# Antibody Fv designs against Cas2

A helical arginine flanked by acidic residues stands out on this face of Cas2, a CRISPR-associated endoribonuclease from Bacillaceae.

Target sequence: MRSEMLQRKYYLICYDIENTKKRNKLAKWLLNYGIRVQKSVFEAYLSERDLEEMMQGAKPFIENGDSLRVYELTSEAYRNKRVIGEQLDYLPWENVII

Starting Fv: VH: QVQLKESGPGLVAPSQSLSITCTVSGFSLLDANVHWVRQPPGKGLEWLGMMKYVIAKHYNSALKSRLSISKDNSKSQVFLKMNSLQTDDTAMYYCASGLNPDAYTLDYWGQGTSVTVSS VL: DIVMTQSPSSLAMSVGQKVTMNCKSSQSLFSSKFNVNFLAWYQQKPGQSPKLLIYFASNRYSGVPDRFIGSGSGTDFTLTISSVEAEDLADYFCQQSYSSPSTFGGGTKVEIK

Numbering runs sequentially along each chain rather than following an antibody scheme. All structures and effects on binding described here came from computation, not experiment.

That arginine, target R49, lay against heavy-chain CDR-H3 and light-chain CDR-L1 and CDR-L3. CDR-H2 reached target D50, E53, N32 and Y33, while CDR-H1 met target R8 and W93. Each trial was built on and compared with the running best, initially the starting design.

## Trial 1: heavy-chain A103S

Heavy-chain A103, in CDR-H3, only grazed target R49. Serine was predicted to be tolerated, leaving the running best unchanged. It grazed R49 too, and its hydroxyl apparently found no partner.

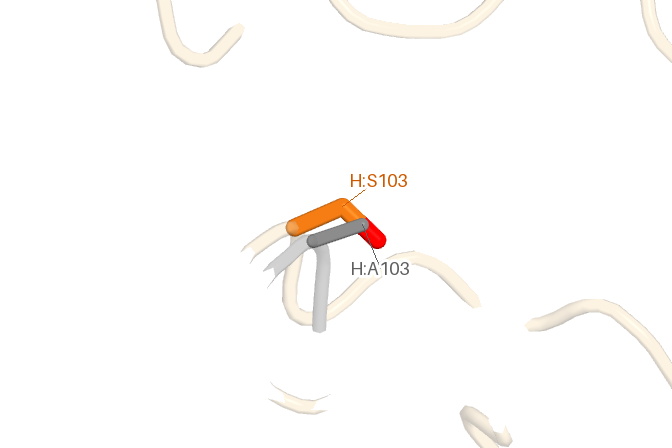
Heavy-chain A103S, with no target residue near enough to draw; close-ups show old side chains in gray, new ones in orange and target residues in blue. The close-ups each come from a single predicted structure, whose polar contacts are dashed; a bond that most other predictions lack is treated as absent in the text.

## Trial 2: heavy-chain K57A and Y104K

Heavy-chain K57, in CDR-H2, lay against target I98 and hydrogen-bonded to its backbone. Heavy-chain Y104, in CDR-H3, packed against target R49 and hydrogen-bonded to D50.

The pair was predicted to diminish binding severely and was dropped. No reliable pose emerged, so new contacts could not be read. Lysine may have been repelled by R49, and alanine may have given up a useful hold on I98, but the effects could not be separated.

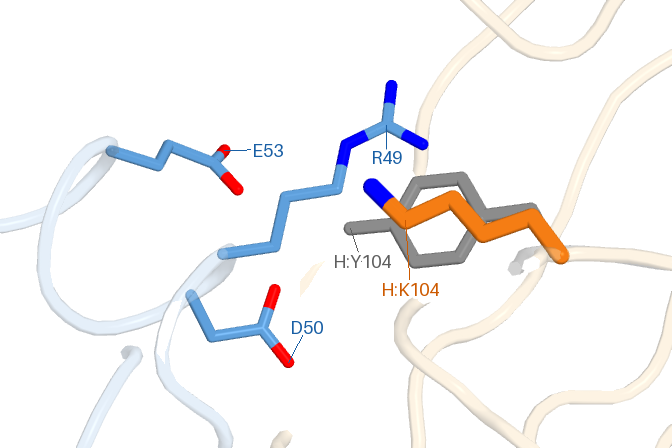
Heavy-chain Y104K with target R49, D50 and E53.

## Trial 3: light-chain K33N

Light-chain K33, in CDR-L1, rested against target E52 and formed a salt bridge with it. Asparagine left predicted binding about the same and was not kept. It hydrogen-bonded to E52, suggesting that a neutral donor could stand in for the charge.

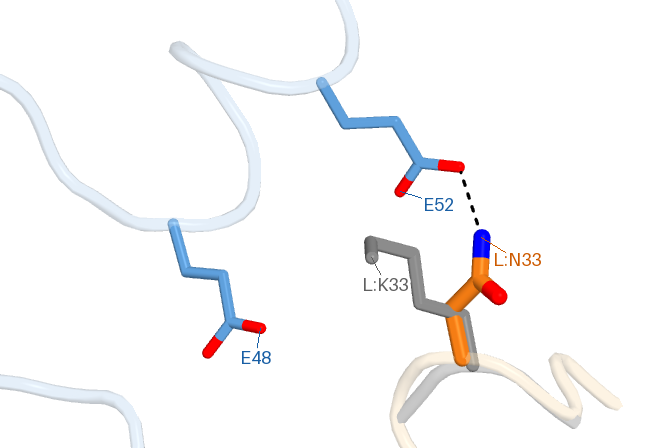
Light-chain K33N with target E48 and E52.

## Trial 4: heavy-chain P101I

Heavy-chain P101, in CDR-H3, sat against target S47. Isoleucine was predicted to boost binding greatly, and this design became the running best.

The new residue made a backbone hydrogen bond to target S3, while heavy-chain D102 lost its hydrogen bonds to target S47 and R49. Proline restricts the backbone and lacks an amide hydrogen, so removing it may have let the loop settle against the target's N-terminal segment.

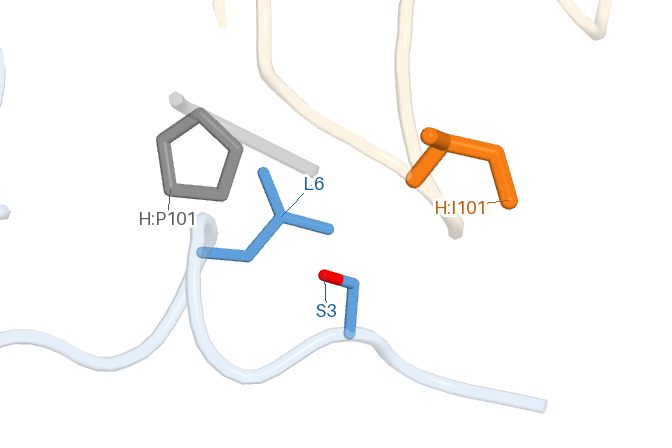
Heavy-chain P101I with target S3 and L6, the old binder overlaid on the new pose.

## Trial 5: heavy-chain D31Q and light-chain Y55V

Heavy-chain D31, in CDR-H1, formed a salt bridge with target R8, and the light-chain framework residue Y55 brushed target M1. The variant was expected to be a weaker binder and was set aside.

Q31 had only a backbone hydrogen bond to R8, and V55 made no lasting contact. Heavy-chain Y104 gained a hydrogen bond to target D50, but heavy-chain I55 lost its backbone bond to target N32. The missing charge pair was a plausible cause, though neither change was tested alone.

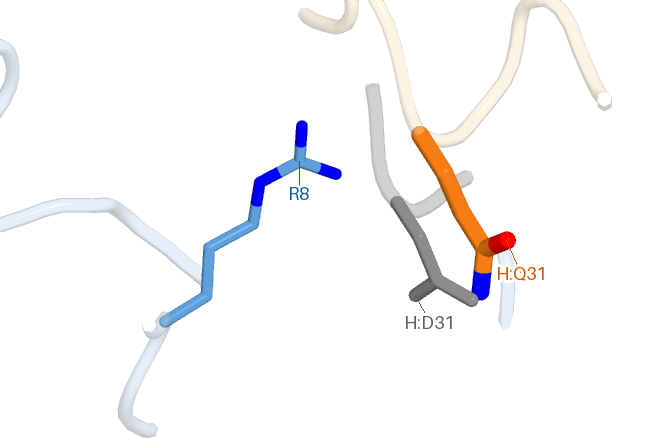
Heavy-chain D31Q with target R8.

## Trial 6: heavy-chain I55N and I101L

Heavy-chain I55, in CDR-H2, shared a backbone hydrogen bond with target N32 and packed against N32, W93 and I98. Heavy-chain I101 had its backbone bond to target S3. Together the changes were predicted to be advantageous, and both entered the running best.

N55 kept the N32 contacts and added a hydrogen bond to the backbone of target L31, while L101 retained the S3 bond. Heavy-chain N55, M51 and K71 no longer touched target I98. An amide may suit the exposed backbone near L31 better than a hydrocarbon, although leucine could also have contributed.

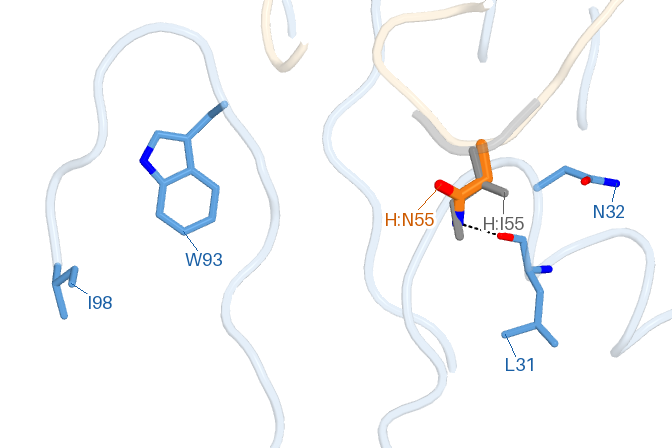
Heavy-chain I55N with target L31, N32, W93 and I98.

## Trial 7: heavy-chain D31Y

Heavy-chain D31 still paired with target R8. Tyrosine in its place was predicted to be damaging and was not adopted.

Y31 packed against target Y45 and P92 and made a backbone hydrogen bond to R8, while heavy-chain L30 lost its own bond to R8. The added packing apparently could not make up for the salt bridge.

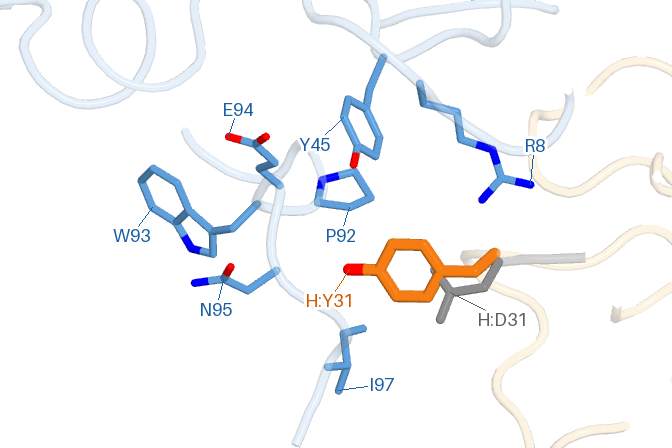
Heavy-chain D31Y with target R8, Y45, P92 and W93 among the surrounding residues.

## Trial 8: heavy-chain A103S and light-chain K33N

Heavy-chain A103 now skimmed target L6, and light-chain K33 formed salt bridges with both target E48 and E52. This combination was predicted to be tolerated, and the running best stood.

S103 stayed marginal, and N33 again hydrogen-bonded to E52. Heavy-chain L30 and Y53 gained contacts with target W93. Those might have offset the lost salt bridges, but each change had also been neutral alone.

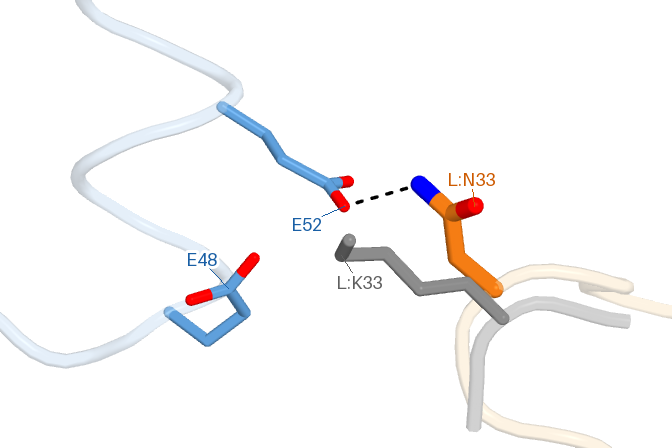
Light-chain K33N with target E48 and E52.

## Trial 9: heavy-chain D31S

Serine replaced heavy-chain D31, the salt-bridge partner of target R8. It was predicted to diminish binding and was discarded.

S31 made a backbone hydrogen bond to R8 and touched target I98, and nearby heavy-chain residues gained packing against target W93 and V96. Small, medium and large neutral residues had now all appeared in poorer designs, pointing to the negative charge as the useful feature.

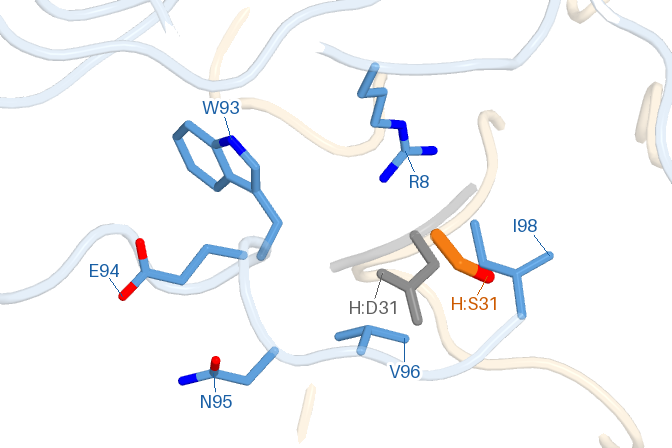
Heavy-chain D31S with target R8, W93, V96 and I98 among the surrounding residues.

## Trial 10: heavy-chain V54I and light-chain F34M

Heavy-chain V54, in CDR-H2, nestled against target N32 and Y33. Light-chain F34, in CDR-L1, covered target M5, E48 and R49. The result was expected to be a much weaker binder, so neither change was kept.

I54 additionally reached target L46, M34 kept the same partners as phenylalanine, and heavy-chain D102 lost contact with target M5. These small shifts did not explain so large a drop. Crowding by isoleucine or loss of the flat aromatic ring might have been responsible.

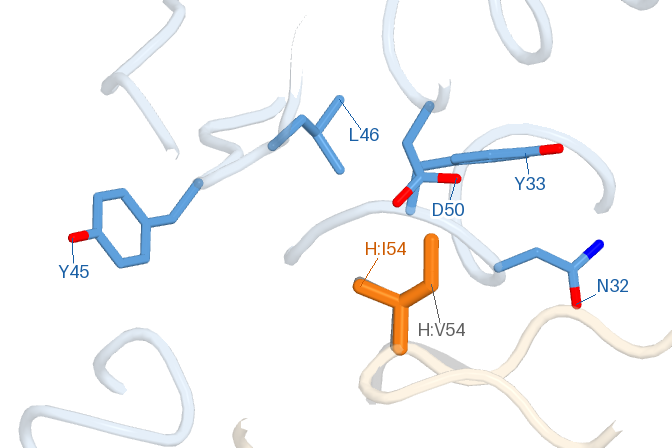
Heavy-chain V54I with target N32, Y33, Y45, L46 and D50.

## Trial 11: light-chain Y98E

Light-chain Y98, in CDR-L3, was only in light contact with target R49. Glutamate made little difference to predicted binding and was not carried forward. It stayed at the fringe of R49 without forming a salt bridge, so a nearby opposite charge was apparently not enough.

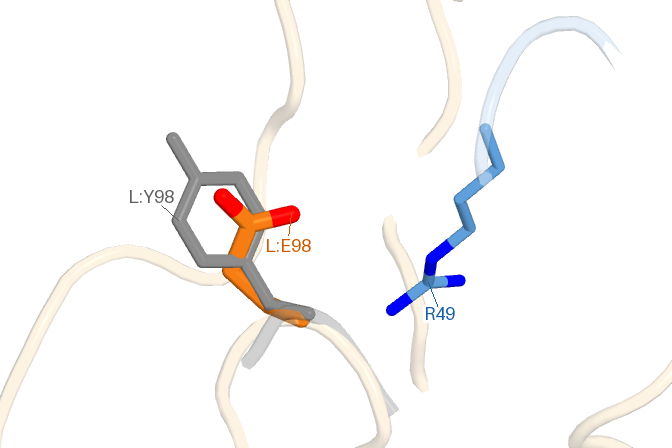
Light-chain Y98E with target R49.

## Trial 12: light-chain P101V

Light-chain P101, in CDR-L3, had no consistent contact with the target. Valine was predicted to boost binding, making this the running best.

V101 made no consistent contact either. Heavy-chain L30 gained packing and a backbone hydrogen bond with target W93, which heavy-chain Y53 also reached. The same gains had accompanied no benefit in trial 8, so the contacts left this result unexplained. An indirect effect on loop shape was possible.

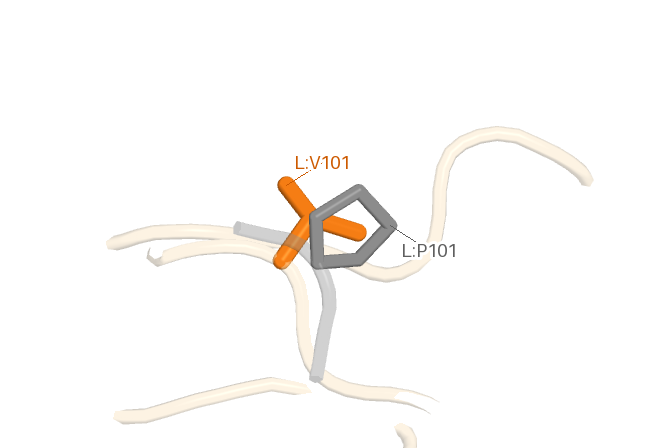
Light-chain P101V, with no target residue near enough to draw.

## Trial 13: heavy-chain L30A

Heavy-chain L30, in CDR-H1, leaned on target P92 and W93 and made backbone hydrogen bonds to R8 and W93. Trimming it to alanine was predicted to be tolerated, and leucine stayed in the running best.

A30 kept only the R8 bond, and heavy-chain Y53 traded target W93 for L46. Packing at W93 therefore seemed dispensable.

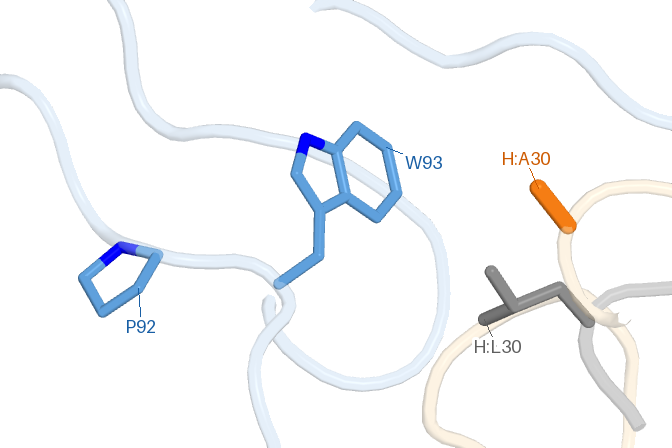
Heavy-chain L30A with target P92 and W93.

## Trial 14: heavy-chain L30W and V54Y

Aromatic residues replaced heavy-chain L30, beside target P92 and W93, and heavy-chain V54, against target N32 and Y33. The pair was predicted to be highly damaging and was dropped.

W30 kept the packing but lost the backbone bond to W93. Y54 spread onto target G34, Y45, L46 and W93 and hydrogen-bonded to the backbones of Y33 and Y45. Meanwhile, heavy-chain N55 lost its bond to target L31, and heavy-chain A56 lost its bond to target N32. The tyrosine may have levered CDR-H2 out of place, though tryptophan's share was unknown.

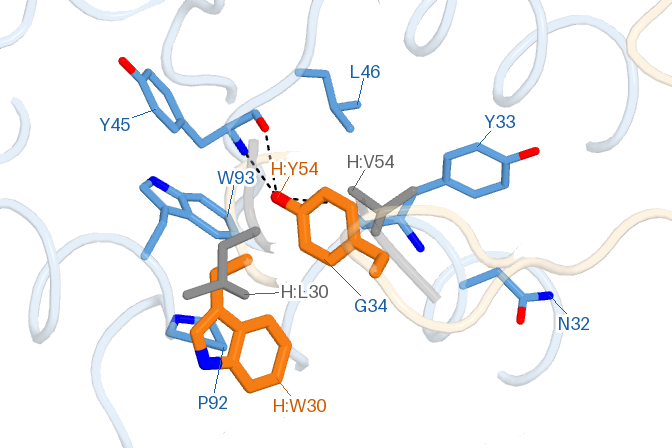
Heavy-chain V54Y and L30W with target N32, Y33, G34, Y45, L46, P92 and W93.

## Trial 15: heavy-chain V54L and light-chain K33T

Heavy-chain V54 packed against target N32 and Y33, and light-chain K33 bridged target E48 and E52. These changes were predicted to diminish binding and were not retained.

L54 touched target Y33, L46 and D50 but left N32, and heavy-chain A56 lost its packing against Y33. T33 merely touched E52. Every larger residue at heavy-chain position 54 had come with a predicted loss, suggesting limited room, but always alongside another change. Here threonine also lacked the hydrogen bond that asparagine had supplied.

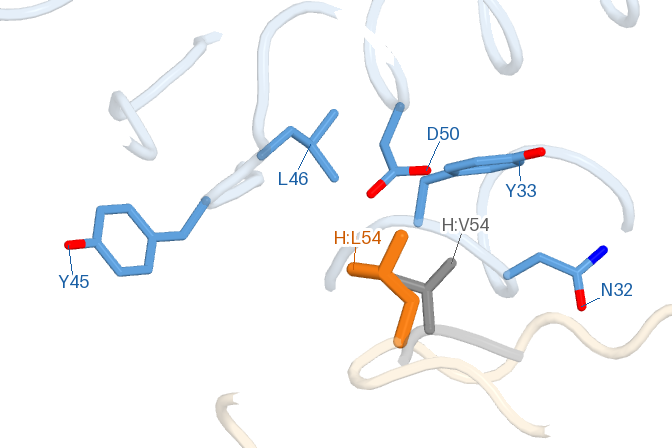
Heavy-chain V54L with target N32, Y33, Y45, L46 and D50.

## Trial 16: heavy-chain A103Q

Heavy-chain A103 made only glancing contact with target L6. Glutamine was predicted to be tolerated, leaving the running best as it was. The longer side chain packed against L6, but apparently added little at this permissive position.

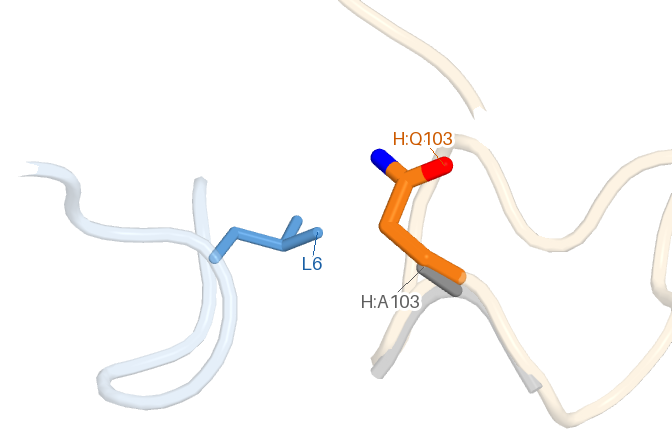
Heavy-chain A103Q with target L6.

## The resulting design

The overall best came from trial 12 and carried heavy-chain I55N, heavy-chain P101L (by way of isoleucine) and light-chain P101V. Its interface was modelled with confidence, and it was expected to be a much stronger binder than the starting design.

Final Fv: VH: QVQLKESGPGLVAPSQSLSITCTVSGFSLLDANVHWVRQPPGKGLEWLGMMKYVNAKHYNSALKSRLSISKDNSKSQVFLKMNSLQTDDTAMYYCASGLNLDAYTLDYWGQGTSVTVSS VL: DIVMTQSPSSLAMSVGQKVTMNCKSSQSLFSSKFNVNFLAWYQQKPGQSPKLLIYFASNRYSGVPDRFIGSGSGTDFTLTISSVEAEDLADYFCQQSYSSVSTFGGGTKVEIK

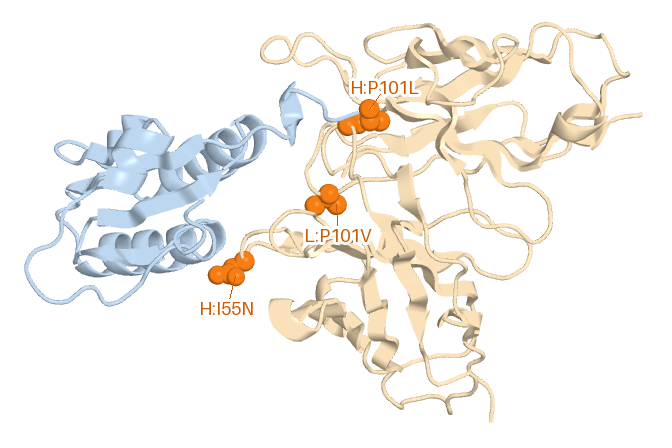
The whole final complex, with the target in pale blue, the binder in pale orange and side chains that differ from the start as orange spheres.

## What this target wants from a binder

The predictions favored an acidic residue at heavy-chain position 31, facing target R8. They also favored isoleucine or leucine over proline at heavy-chain position 101, whose backbone bonded to target S3. Against target L31, N32 and Y33, the best arrangement was a compact heavy-chain V54, a polar N55 and a backbone bond from A56, though these preferences were not isolated. Valine was preferred to proline at light-chain position 101, for reasons that remained unclear.

In the final model, heavy-chain K52, Y53, H58 and Y104 supplied charge or hydrogen bonds to target D50 and E53. Heavy-chain Y104 and light-chain F34 packed against target R49, and light-chain F34, V36, F38 and F56 gathered around target M5. Lysine or asparagine served equally at light-chain position 33, opposite target E52. Heavy-chain position 103 and light-chain position 98 accepted the changes tried, and heavy-chain position 30 accepted alanine.

The predictions argued against neutralizing heavy-chain D31 and, less conclusively, against enlarging heavy-chain V54 or replacing heavy-chain K57, heavy-chain Y104 or light-chain F34. Extra packing was not favored when it came at the cost of the R8 salt bridge or the CDR-H2 hydrogen bonds to the target's backbone.